Researcher: The target is a pseudouridine synthase from Gammaproteobacteria: MHRHNSALIGASRVHLPAGNWPTVYAFLCEHFAQVSAEQWQQRFSRGRVLDQDAQPLALDTPYQQGQRVYYFREVAKETPVPFQADILFQNDDLLVVDKPHFLPVSPVGVYVEETLQRRLMRQLNNPQLTPIHRLDRLTAGLILFSTNSATRDAYQRLFREQQVKKRYEALAAPLPELSFPRVHCSRLVKGEPFFCMQEVAGEANSETRIEVAEKQADYWRYALYPVSGKKHQLRVHLASLGAPIINDDFYPQVLPEQVDNFSAPLQLLATDLWFTDPVTQQPLHFKTQRHLAPLVNLAN

The starting minibinder is: MKDYELEHERVGDRVILSIRVRHKGKLIDVELDLTEGQFQRFLDALFMADDPSEIVLDLIRYQLGELPKESQ

The two are predicted to dock like this:
Amino acid sequence: MHRHNSALIGASRVHLPAGNWPTVYAFLCEHFAQVSAEQWQQRFSRGRVLDQDAQPLALDTPYQQGQRVYYFREVAKETPVPFQADILFQNDDLLVVDKPHFLPVSPVGVYVEETLQRRLMRQLNNPQLTPIHRLDRLTAGLILFSTNSATRDAYQRLFREQQVKKRYEALAAPLPELSFPRVHCSRLVKGEPFFCMQEVAGEANSETRIEVAEKQADYWRYALYPVSGKKHQLRVHLASLGAPIINDDFYPQVLPEQVDNFSAPLQLLATDLWFTDPVTQQPLHFKTQRHLAPLVNLAN
Amino acid sequence: MKDYELEHERVGDRVILSIRVRHKGKLIDVELDLTEGQFQRFLDALFMADDPSEIVLDLIRYQLGELPKESQ
């Protein structure tokens, strides 16, 4: 745990190893070779290099093995994600958000400012805000947050125990030789590279009901009802049927990185969630206000 | 305490990712020099993982070819 003082919130930490540096400054300059000595001097002078008691260190602070040193990242800024999320519902326990494409939900153990969780914590002044389930960075639509740690597990259990009905929409190529509605089951495992998933032979661990909501000559709108929640499940399921989702950067093949290119959003949208509120025992239904591209616009 | 610790800093167009992770009782302590896209793909995989520490090890293997044998 690297946060013991409110002044250290958001700081990075380094644990000083055994070694022969005259000062903490000298160590930091060597350890972070990509950061110039001048940049470190400015961080020290601005009080942005701190000990575990949030006291500023000086350029001449002697090196001491085992000391925890905290600093804030100030060198290069993250690229903004130029899209806003919309709050659809909020009470003392639950927050329902309509997430745009390209905005990651949460930084997992890494300080990343351009995430939905960080934006909402600031907007609502609620440091207890925690996502209840997972939604890919590229996928738009509904995501739930817990606003209250006392009831958080009750909501997270709904997803662990598959007590939430989920609907997505996707735009992809036609599959005229297949019958719909259909159920696609497969065994999904980590693929190659490690950030991808693949279907393999064996006992199915994933299930998606697939319907066609709208047809045009070149592209169809699919309605997808996943029973399981495996990573990239919908993306892999449609790609394996021969209809990869429009603008998918991994399936059927990994494309070159396109950081900061927001012109080609993945055409996947989390449209609906249904569940019984574990606090009030009332049935709830939330629906996105977002839409995927109109099919006529995807035609050349 | 987590099974791993991650810290990063952006320098120019690169991301320097400092990793401490325990694997089979040994502490692995490495720095990786990543493009922004590599970092983004790693974070996306980490968020969606059932076993986040395995994704950290996978990144190390992917970037270095193999895990360091012992913590230095």

Modeller: All structures and outcomes here are computed predictions, not experimental measurements.

Researcher: Determine whether predicted binding rises after the binder mutations E5->R/L6->M.

Modeller: No, it falls sharply. In strand 1, E5 has no stable partner, while L6 rests against target V110. The candidate cannot be placed reliably, so neither mutation can be singled out.

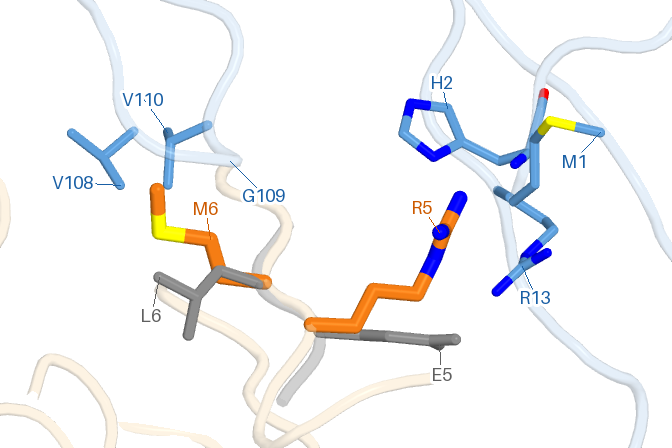
E5->R/L6->M overlaid on the baseline pose near target R13 and V110, with old side chains gray, new ones orange and target residues blue. Only one of the repeated predictions is pictured each time, with dashes for its possible hydrogen bonds; the text goes by what most predictions agree on, which may be fewer bonds.

Researcher: Is the modelled effect of L6->S/D58->E on affinity positive, negative, or null?

Modeller: Strongly negative. D58, in helix 2, touches target F194 and forms a salt bridge with target K190. Glutamate keeps the charge but may overreach, while serine offers target V110 less nonpolar surface than leucine. Without a dependable pose, both explanations are tentative.

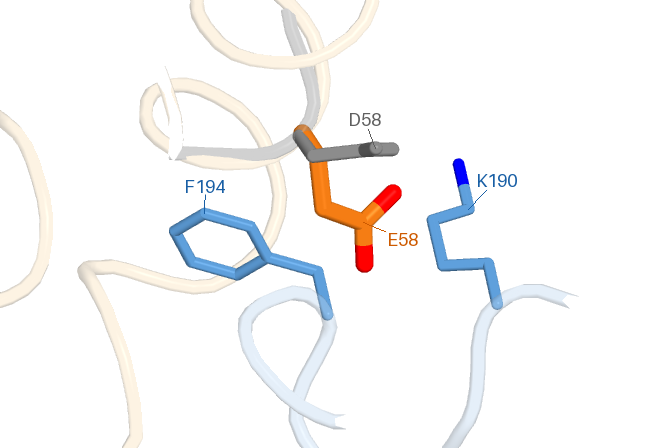
D58->E overlaid on the baseline pose beside target K190 and F194.

Researcher: Could you check whether Q40->E/Y62->V gives the target a stronger partner than the baseline?

Modeller: No, a much weaker one is predicted. Q40, in helix 1, hydrogen-bonds to target R137, and Y62, in helix 2, covers target P193, F194 and F195. Glutamate could suit arginine, but valine may be too short for that hydrophobic patch. No trustworthy pose settles it.

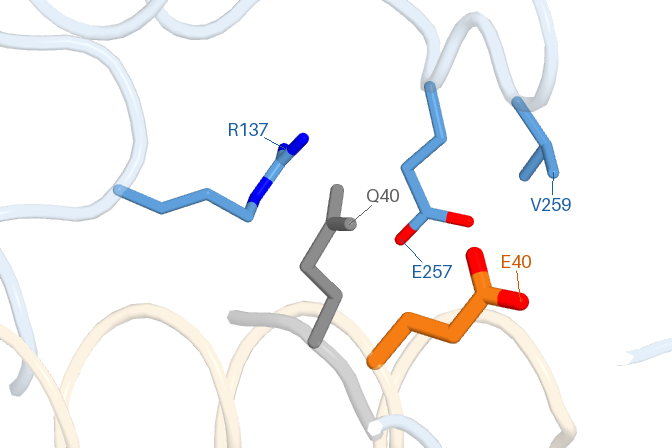
Q40->E with target R137, E257 and V259.

Researcher: Would you expect E54->Y/Y62->Q to destabilise the complex?

Modeller: Yes, I expect severe destabilisation. E54, in helix 2, only grazes target K190. The new pose is uncertain, but both candidates lacking Y62 fare badly, suggesting that its ring matters beside the target's proline and phenylalanines.

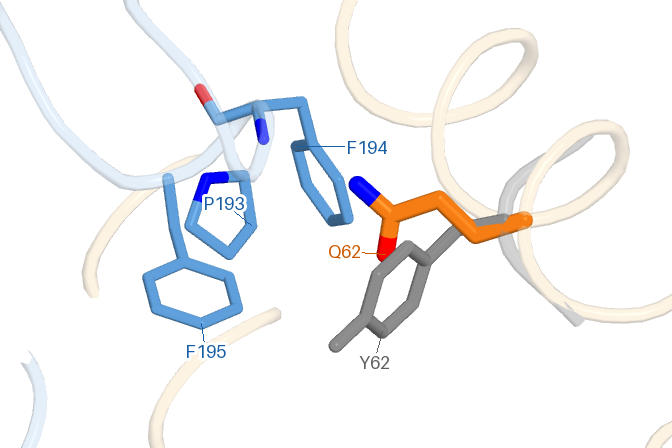
Y62->Q overlaid on the baseline pose against target P193, F194 and F195.

Researcher: Does A45->E/F47->S make the binder stickier?

Modeller: No, far less sticky in the prediction. Both sit in helix 1. E45 keeps alanine's contact with target F195 and adds a salt bridge to target K231. However, F47 nestles among target V105, S106, V108 and R134, whereas serine merely brushes S106 and V108. Binder M48, A49 and I55 also lose contacts. The lost packing plausibly outweighs the new charge pair.

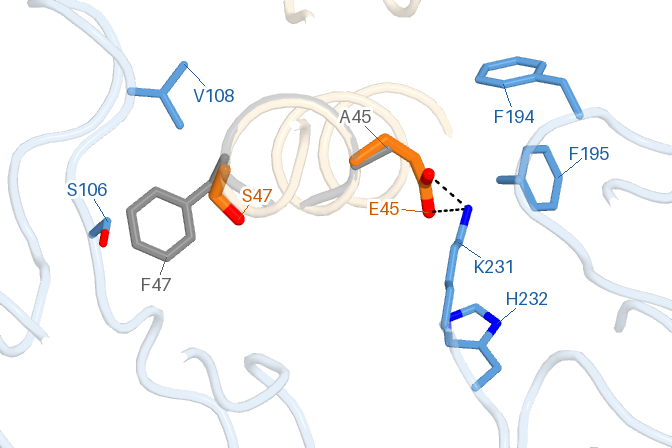
A45->E/F47->S near target S106, V108, F195 and K231, with the old binder overlaid on the new pose.

Researcher: I only have budget for candidates that improve binding. Does R10->N/I55->K qualify?

Modeller: It doesn't; predicted binding drops steeply. R10, in strand 1, lies against target A76 and E78, and I55, in helix 2, meets target F194. Lysine may put an unwelcome charge on that hydrophobic surface, though no reliable pose shows it.

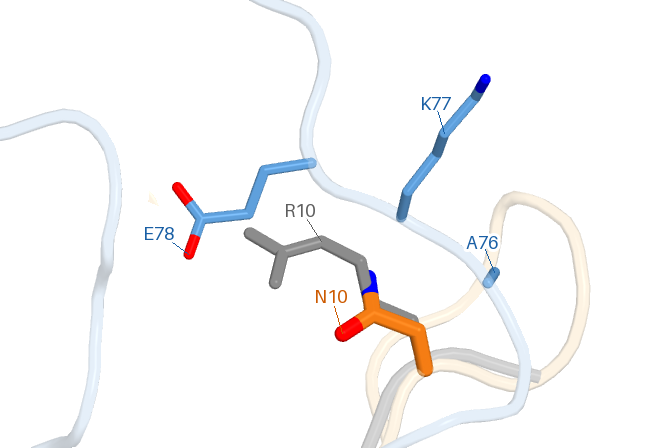
R10->N overlaid on the baseline pose near target A76, K77 and E78.

Researcher: Determine whether binding rises after R10->Y/F47->R.

Modeller: No, computed binding falls a long way. The new contacts are unresolved, but arginine would replace a nonpolar ring with a positive charge near target R134, which could repel it.

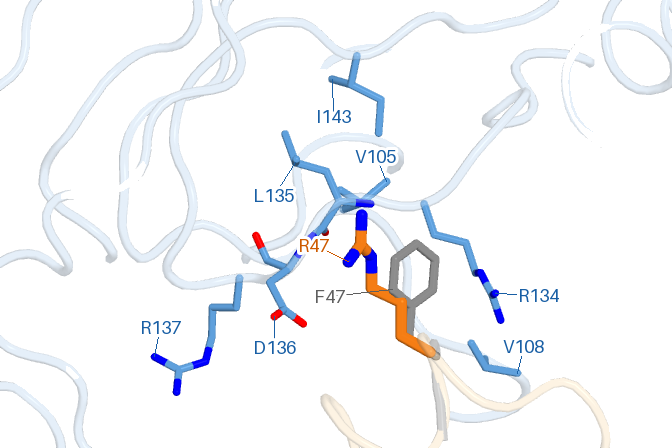
F47->R overlaid on the baseline pose among target V105, V108, R134 and R137.

Researcher: Is the effect of L6->H/F47->T on affinity positive, negative, or null?

Modeller: The predicted effect is large and negative. Histidine brings polarity toward target V110, and threonine probably cannot fill the space F47 occupies by target V105 and V108. That is inference, since the candidate has no convincing placement.

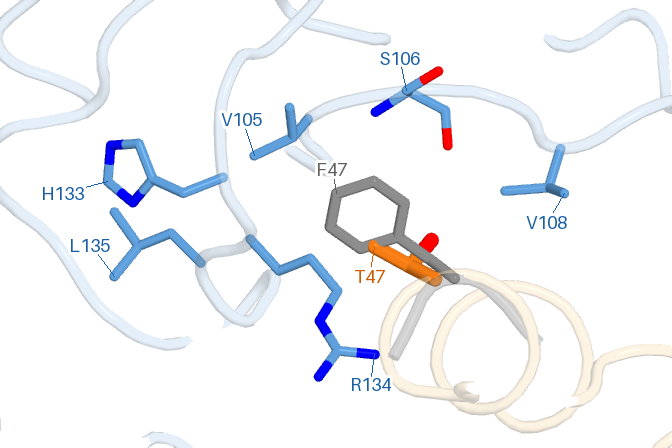
F47->T overlaid on the baseline pose among target V105, S106, V108 and R134.

Researcher: Would you expect E7->D/I55->F to destabilise the complex?

Modeller: Yes, it is modelled as far less stable. E7, in strand 1, only skims target S12, R13 and Y71. Phenylalanine keeps binder position 55 hydrophobic but might crowd target F194. With the pose unresolved, the cause stays open.

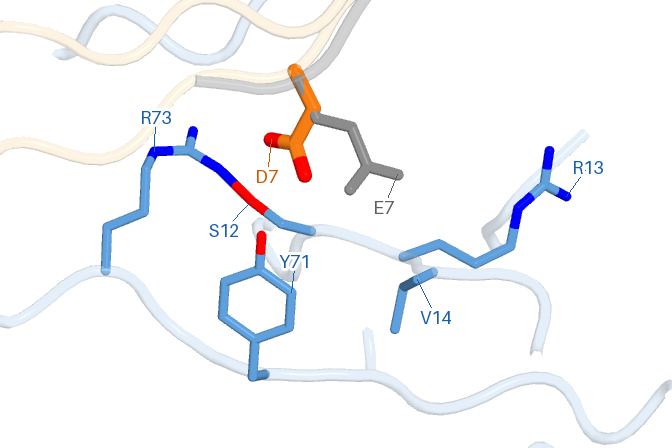
E7->D overlaid on the baseline pose near target S12, R13 and Y71.

Researcher: Does R10->Y/F47->Y make the binder stickier?

Modeller: No, it is predicted to be about equally sticky. Y10 keeps target A76 but loses E78. Y47 stays against target V105, V108 and R134 and hydrogen-bonds to the backbone of target L135, while binder Q40 and A49 lose hydrogen bonds. This candidate differs from R10->Y/F47->R only at position 47, so tyrosine suits that site far better than arginine.

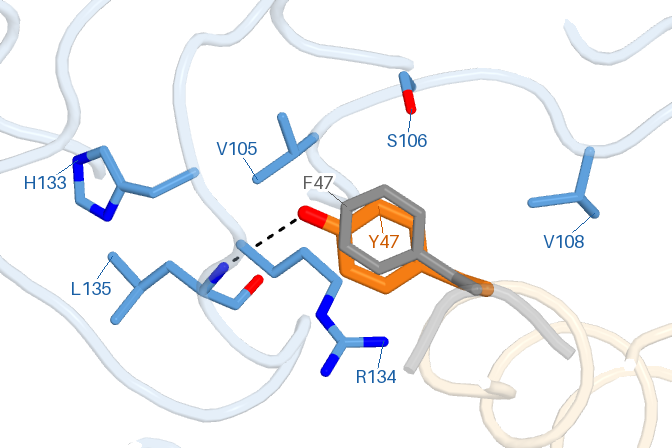
F47->Y with target V105, V108, R134 and L135.

Researcher: Does L64->N/S71->V qualify for a budget reserved for improved binding?

Modeller: It doesn't; computed binding is flat. Position 64 in helix 2 and position 71 in a loop have no lasting target contact before or after, which may explain the indifference. The starting design remains the baseline.

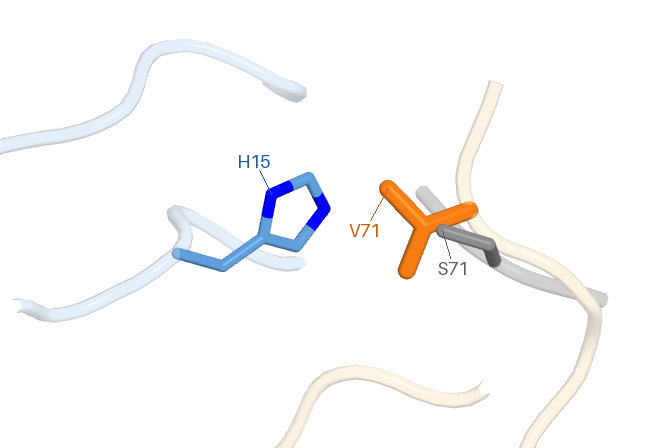
S71->V with target H15, the old binder overlaid on the new pose.

Researcher: Could you check whether Q38->L/L43->A gives the target a stronger partner?

Modeller: Yes, a stronger one is predicted, and it becomes the baseline. In helix 1, Q38 grazes target E257, and leucine also brushes target F195. Alanine gives up L43's contact with target V110 and just reaches V108. Binder F42 now meets target F194, although binder L6 and Y62 lose their hold on target V110 and F195, respectively. The helix may settle differently, but these contacts don't clearly explain the gain.

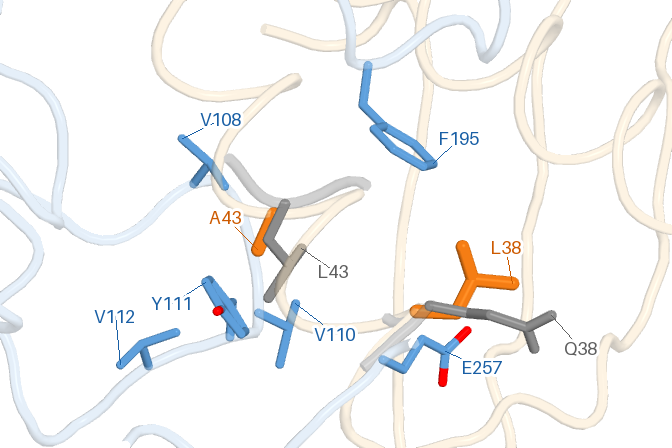
Q38->L/L43->A with target V108, V110, F195 and E257.

Researcher: Determine whether binding rises after adding E36->Q/F47->Y to that baseline.

Modeller: Yes, predicted binding rises, and both mutations carry forward. In helix 1, E36 has no steady partner in that baseline, whereas neutral Q36 rests on target V259. Y47 preserves phenylalanine's packing and adds the hydrogen bond to target L135, while binder L38 gains a backbone hydrogen bond to target E257. F47->Y also appears in a flat candidate, so it cannot take sole credit.

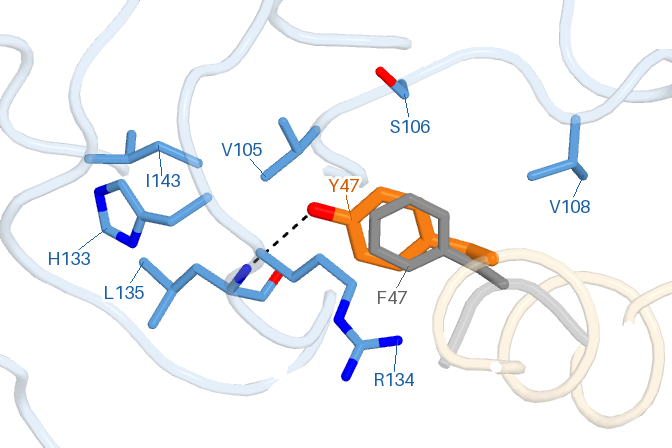
F47->Y among target V105, S106, V108, R134 and L135.

Researcher: Is the effect of E9->Y/E31->M on affinity positive, negative, or null?

Modeller: Essentially null as modelled, so the baseline stays. In strand 1, E9's salt bridge with target R43 gives way to tyrosine packing against target F32, V35 and R73. In strand 3, E31 touches target F32 and hydrogen-bonds to target Y71, while methionine only grazes target H31. The new packing may offset the lost polar contacts.

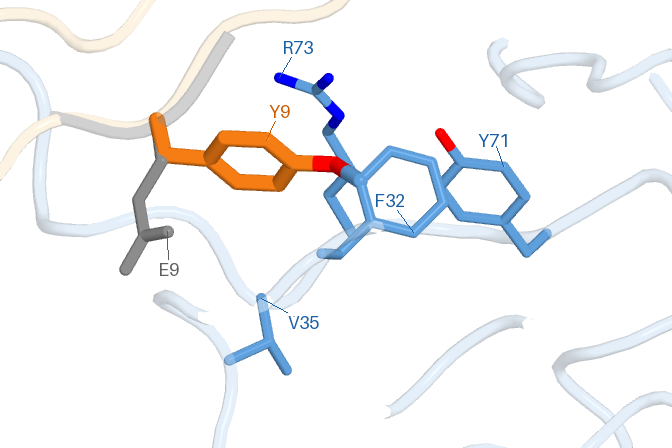
E9->Y near target F32, V35 and R73, with the old binder overlaid on the new pose.

Researcher: Which design is best overall?

Modeller: The one carrying E36->Q/Q38->L/L43->A/F47->Y, predicted to bind far better than the start: MKDYELEHERVGDRVILSIRVRHKGKLIDVELDLTQGLFQRFADALYMADDPSEIVLDLIRYQLGELPKESQ

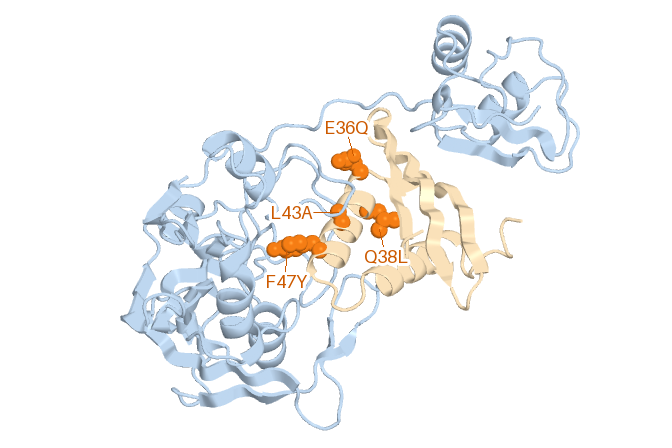
The final complex, with the target pale blue, the binder pale orange and side chains that differ from the start as orange spheres.

Researcher: What does this target want from a binder?

Modeller: The predictions favor an aromatic ring at binder position 47 against target V105, V108 and R134, with tyrosine also reaching the L135 backbone. They favor nonpolar cover over target P193, F194 and F195, supplied by binder L38, F42, A45, I55, L59 and Y62. Around these patches, the binder's acidic E9, D44, D50 and D58 pair with target R43, R137, R134 and K190, respectively. Binder L38 with a small A43 is favored as a pair, as is neutral Q36 with Y47.

The predictions argue most directly against arginine at binder position 47. Small polar residues there, loss of the Y62 ring, and replacements of L6 or I55 also look unfavorable, though each is seen only alongside another mutation.